Interviewer: What chemical problem does this site on the PqqA binding protein from Alphaproteobacteria pose?

Designer: Its strands and loops mix arginines and acidic residues with nonpolar leucine, valine and proline. A binder has to cover the greasy patches while accommodating the charges beside them.

Interviewer: The target sequence is: MTAIAAVDTVPAFNRGFRLRHDPVRQAWVVLAPERLFLLDEPAVEILKLVDGVRSVPAIVDALAIRYDAPREAIAADVEAMLRDLADKGAIRL

The starting design, a 74-residue helical minibinder, is: MDLLDVAEETLESASETNDYETAFFYLEEIKEVLEEALENAIENGDEKATKELRRILKVFEKALAYVKKKIEEQ

Predicted structure:
């Protein structure tokens, strides 16, 4: 049991970080104070659900409706991605 | 990726597509992020970030002025 997946953590973007569509690359990115973070497709799907209101379990539930994969596998992927983004300073947990 | 590269690539794309309006709104959105970041850096006394953000902001201000001029020439 990891602290992120098992707790009522509500992820939110830190001040100065925004998920936005980049018209040059026709892809979703995170705009940050001094740089742009390119995202892979799984990261985009998770970050679209980060709204400062949804808990991590709620994000996992929403993804589980869309994908035919074990909920535990989805939760592990979400936890890993959110932890990485928090380490980079993009979100708070 | 570096925001200076983003500005350059955005201007190149606008020139190739003749779509300066999209470039204007995107550059303006990034400028808003930079302005917020600069305020935060000043509040925190982060002199390194303050200098860098001012430099990047000047580049975006010039890019916006150029794109605005291109839009007016249409």
């Amino acid at each position: 049991m990891t602290a992120i997946a098992a707790v009522d953590t509500v992820p939110a973007f830190n001040r100065g970080f925004r998920l936005r569509h980049d018209p040059v690359r026709q892809a979703w990115v995170v705009l940050a104070p001094e740089r742009l973070f390119l995202l892979d497709e799984p990261a985009v799907e998770i970050l679209k659900l980060v709204d400062g209101v949804r808990s991590v379990p709620a994000i996992v539930d929403a993804l589980a409706i869309r994908y035919d994969a074990p909920r535990e596998a989805i939760a592990a992927d979400v936890e890993a991605m959110l932890r990485d983004l928090a380490d980079k300073g993009a979100i708070r947990l | 990726m570096d925001l200076l590269d983003v500005a350059e690539e955005t201007l190149e794309s606008a020139s190739e597509t003749n779509d300066y309006e999209t470039a204007f709104f995107y550059l303006e959105e990034i400028k808003e992020v930079l302005e917020e970041a600069l305020e935060n850096a000043i509040e925190n006394g982060d002199e390194k970030a303050t200098k860098e953000l001012r430099r990047i902001l000047k580049v975006f201000e010039k890019a916006l002025a150029y794109v605005k001029k291109k839009i007016e020439e249409q």

How solid is the evidence?

Designer: All structures and binding outcomes here are predictions, with no measurements behind them.

Interviewer: In binder helix 1, L3 rests against target E34 and R35, and V6 against target L36. Is L3V/V6I bad news for binding?

Designer: Yes, predicted binding is worse than for the start, which stays our reference. No reliable pose emerges. Shortening one side chain while enlarging the other may spoil the fit.

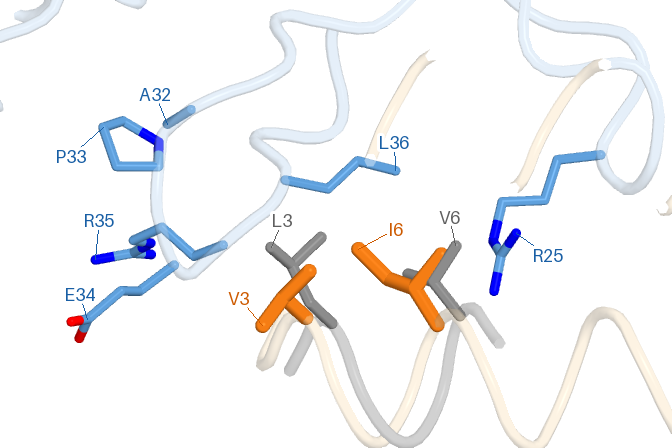
L3V/V6I near target E34, R35 and L36, with old side chains gray, new ones orange and target residues blue. Throughout, dashed lines are the polar contacts of just the one model drawn; the description keeps to bonds found in a majority of the models.

Interviewer: A37, in helix 2, touches target P33. Is A37L better, worse or the same?

Designer: Worse, by prediction, with no dependable pose. Leucine may be too large for the space beside that proline.

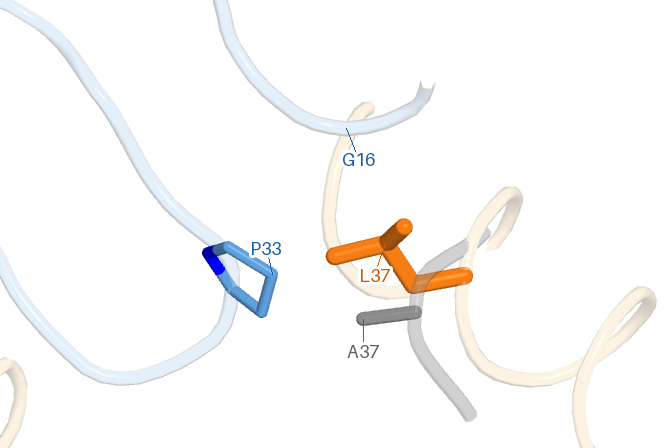
A37L with target G16 and P33.

Interviewer: E32, in helix 2, forms a salt bridge with target R18. Does E32W diminish binding?

Designer: Yes, predicted binding falls sharply. There is no trustworthy pose, so either the lost charge or the bulky ring could be responsible.

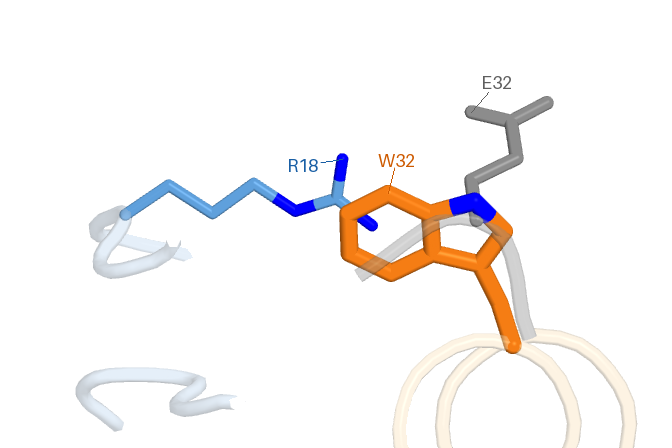
E32W with target R18.

Interviewer: L3 contacts target E34 and R35, while E52, in helix 3, sits near the like charge of that same glutamate. True or false: L3I/E52K binds less well.

Designer: False; it is predicted to bind better and becomes the reference. I3 keeps the packing and adds a backbone hydrogen bond to target E34, with which K52 forms a salt bridge. Binder V33 and L34 gain contact with target P33, though E32 loses its bridge. Turning repulsion into attraction plausibly helps, but neither replacement is tested alone.

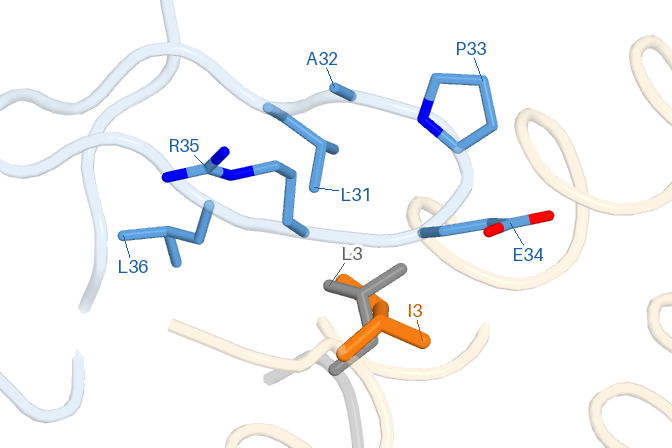
L3I with target E34, R35 and their neighbours.

Interviewer: M1, in the binder's opening loop, touches target R25 and L36, bonding backbone to backbone with the latter. N40, in helix 2, hydrogen-bonds to target R15. Is M1I/N40D bad news?

Designer: Neither good nor bad in the prediction, so the reference stays. I1 keeps the backbone bond and lies against target R25 and L38, while D40 pairs with target R15. Gains and losses may cancel.

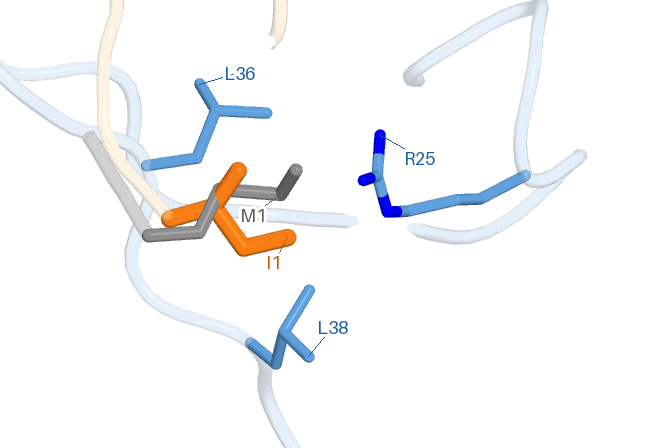
M1I with target R25, L36 and L38.

Interviewer: S13, in helix 1, meets target V24, and L53, in helix 3, meets target E34. How does S13E/L53F compare with the reference?

Designer: Its computed binding is far worse, with no credible pose. Both side chains grow, so crowding is possible at either site.

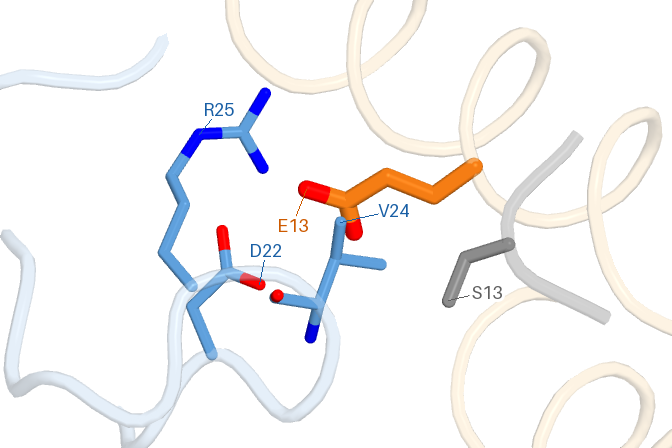
S13E laid onto the earlier design's pose, with target D22, V24 and R25.

Interviewer: E9, in helix 1, bridges to target R25, and L34, in helix 2, leans on target P33. Is binding diminished with E9D/L34Q?

Designer: No, it is predicted to be enhanced, and both replacements carry forward. D9 keeps the bridge, while Q34 retains the packing and hydrogen-bonds to the backbone of target P33. An amide may suit this exposed loop backbone, though the shorter acid could contribute too.

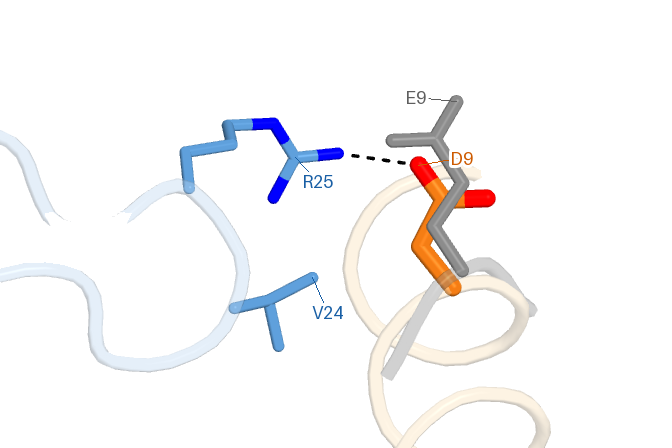
E9D with target V24 and R25.

Interviewer: V33, in helix 2, nestles among target G16, R18, A32 and P33, and binder Q34 bonds to that proline. True or false: V33I/Q34Y binds less well.

Designer: True, far less well by prediction. No convincing pose is found; the loop probably leaves little room for the combined bulk.

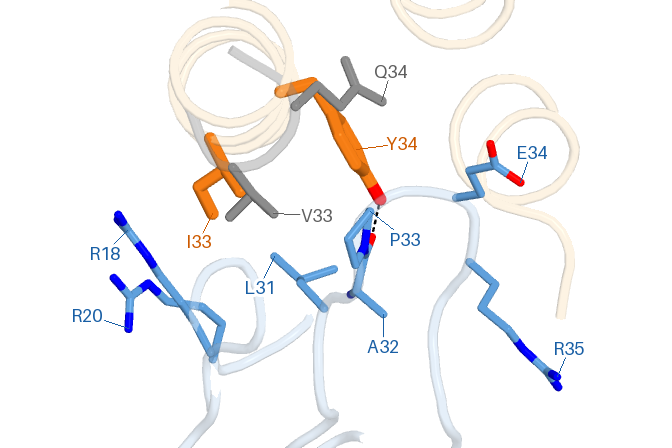
V33I/Q34Y with target R18, L31, A32 and P33.

Interviewer: A37 touches target P33, while L53 now only grazes target P33 and E34. Is A37F/L53K bad news?

Designer: Yes, very bad for expected binding. F37 contacts target G16 and P33, and K53 bonds to the proline's backbone, but binder V33 loses target G16 and A32. The ring may wedge helix 2 away, although the lysine could share the blame.

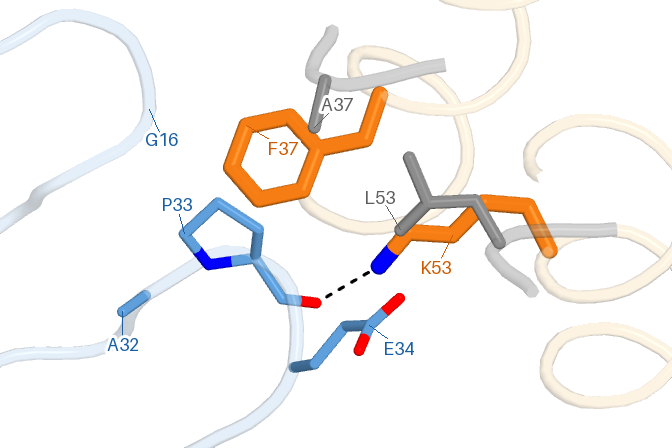
A37F/L53K with target G16, A32, P33 and E34.

Interviewer: D9 pairs with target R25. Is D9W better, worse or the same?

Designer: Worse, as modelled. Tryptophan lies against target V24 and R25, but the salt bridge disappears and binder S13 loses its contact. Packing apparently cannot make up for the acid here.

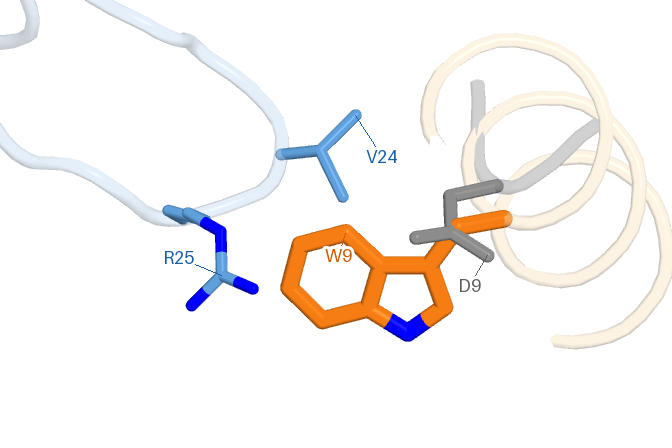
D9W with target V24 and R25.

Interviewer: E36, in helix 2, bridges to target R15 and R18. Does E36Q diminish binding?

Designer: No, predicted binding is about the same, and the reference stands. Q36 still touches target R15 without either bridge, and binder E43 also loses its bridge to that arginine. These pairs may be worth little because water competes for the charges.

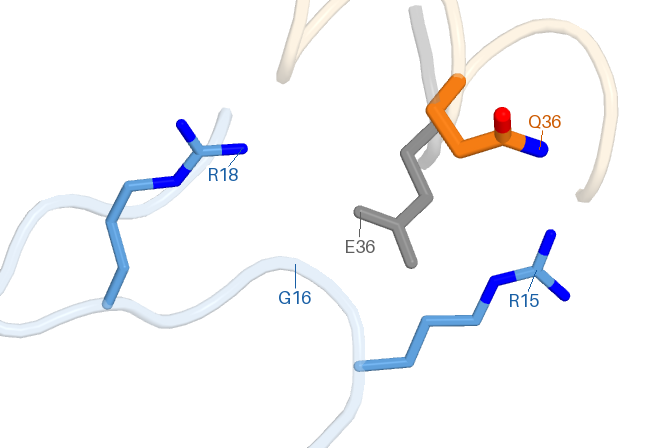
E36Q with target R15, G16 and R18.

Interviewer: E39, also in helix 2, only brushes target R15. True or false: E39W weakens binding.

Designer: False; it is expected to bind about as well, and is not kept. W39 makes no lasting target contact, so its bulk probably sits in solvent.

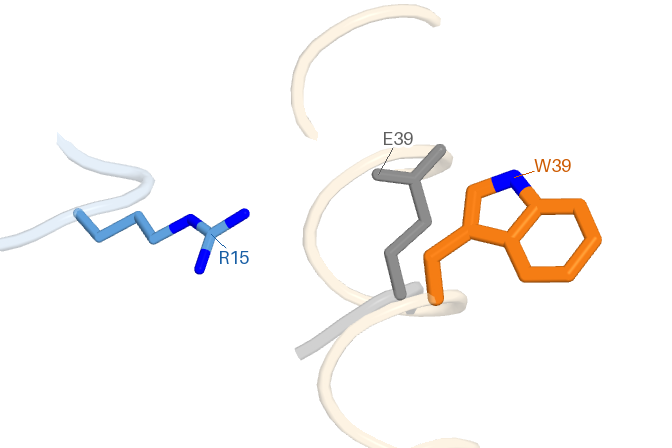
E39W with target R15.

Interviewer: I30, in helix 2, covers target L31, and N40 touches and hydrogen-bonds to target R15. Is I30Y/N40Q bad news?

Designer: Yes, the predicted loss is large. Y30 keeps its contact and bonds to target D22 and R25, but binder Y26 loses its hold on that aspartate. Q40 touches target R15 without the hydrogen bond. The new tyrosine may displace its neighbour, though the two replacements' effects cannot be separated.

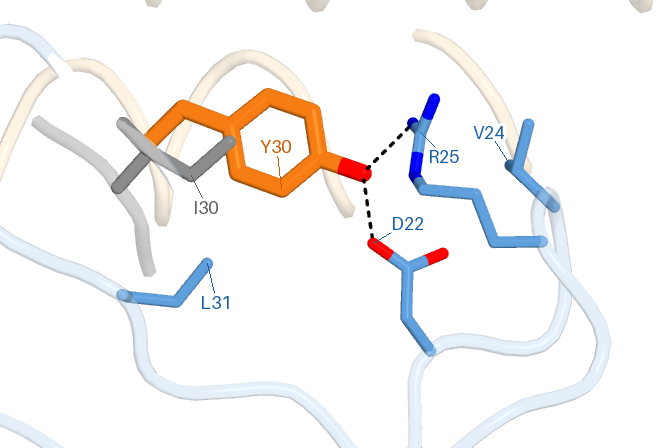
I30Y with target D22, R25 and L31.

Interviewer: E29, in helix 2, lies against target R20 in a salt bridge. Where does E29D rank?

Designer: About level in computed binding, so E29 stays. Aspartate bridges to both target R18 and R20, suggesting that either acid can serve these flexible arginines.

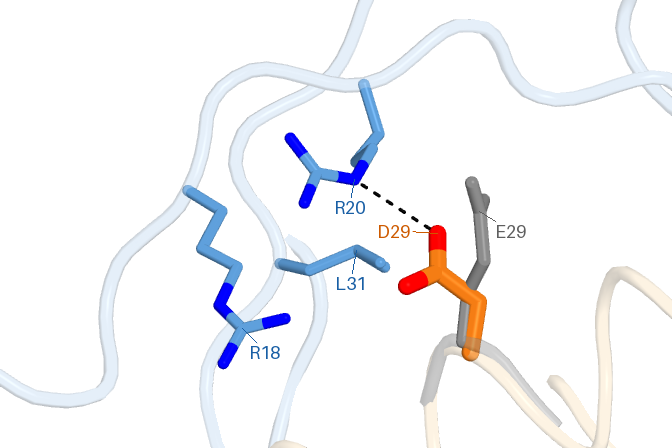
E29D with target R18, R20 and L31.

Interviewer: M1 contacts target R25 and L36, and L53 skims target P33 and E34. Is binding diminished with M1I/L53S?

Designer: Yes, according to the prediction. I1 keeps those contacts and adds target L38, S53 scarcely reaches target E34, and binder N40 loses target R15. Since M1I is tolerated alongside N40D, suspicion falls on serine, which may support helix 3 poorly, but that is unproven.

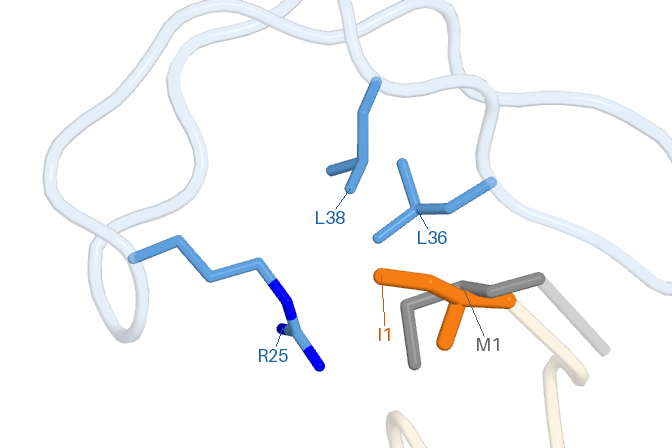
M1I with target R25, L36 and L38.

Interviewer: A37 has its methyl group against target P33. True or false: A37G binds less well than the reference.

Designer: False; modelled binding improves, making this the new reference. G37 hardly touches target G16 and P33, but binder V33 regains target L31, E36 bonds to the backbone of target G16, and E29 bridges to target R18. Q34 loses its hydrogen bond. Glycine usually costs helix stability, yet here it may let the helix settle closer.

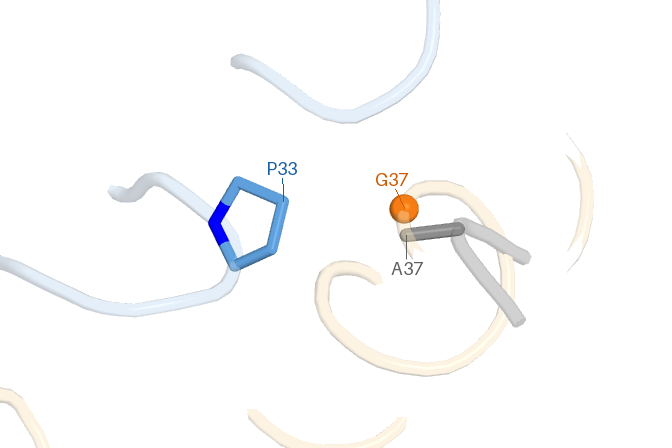
A37G with target P33.

Interviewer: D2, in the opening loop, grazes target E34 and R35. Y26, in helix 2, hydrogen-bonds to target D22 and covers target P23 and L31. Is D2E/Y26R bad news?

Designer: Yes, predicted binding is much worse. E2 bridges to target R35, while R26 bridges to target D22 and bonds to the backbone of target H21, but no longer reaches target L31. Losing the aromatic ring and adding positive charge near several arginines may outweigh those bonds, though D2E is not cleared.

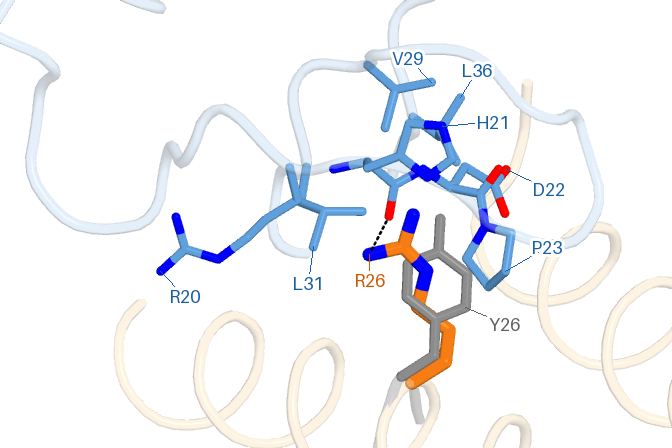
Y26R with target H21, D22, P23 and L31.

Interviewer: With D2 at the fringe of target E34 and R35, and Q34 resting on target P33, is D2L/Q34R better, worse or the same?

Designer: Far worse, as computed. L2 remains marginal, and R34 bonds to the backbones of target A32 and P33. Meanwhile binder V33 loses target P33, and E36 and N40 each lose a contact with target R15. The long arginine may shift helix 2, or removing the acid may matter.

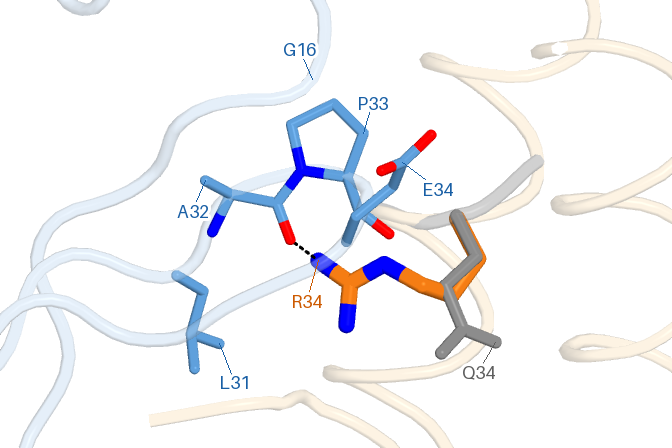
Q34R with target A32, P33 and E34.

Interviewer: Which design ranks highest overall?

Designer: The one carrying L3I/E9D/L34Q/A37G/E52K, predicted to bind far better than the start, with a confidently modelled interface.

Its sequence is: MDILDVAEDTLESASETNDYETAFFYLEEIKEVQEEGLENAIENGDEKATKKLRRILKVFEKALAYVKKKIEEQ

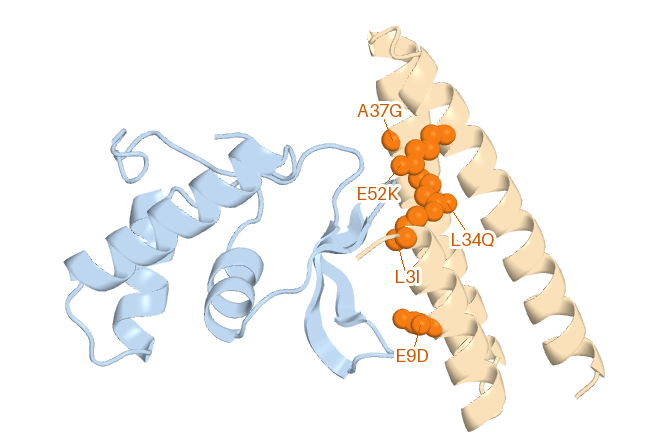
The final complex, with the target pale blue, the binder pale orange and side chains that differ from the start as orange spheres.

Interviewer: So what does this target want from a binder?

Designer: The predictions favor a closely seated helix 2, with aromatic Y26 against target D22 and P23, and aliphatic I30 and V33 over target L31. Variants changing these fare far worse, though always with a second replacement present. Beside target P33, they favor glycine at binder position 37 and, from paired replacements, glutamine at 34.

Around that core, they favor complementary charges: acids at binder positions 9, 29 and 32 facing target R25, R20 and R18, and lysine at 52, together with isoleucine at 3, against target E34. Binder positions 36 and 39 can each give up their charge.

They argue against bulk near target P33, tryptophan at binder position 9 or 32 and, less certainly, replacing binder L53. Extra hydrogen bonds or salt bridges are no guarantee of better predicted binding, especially when they come at the expense of the central packing.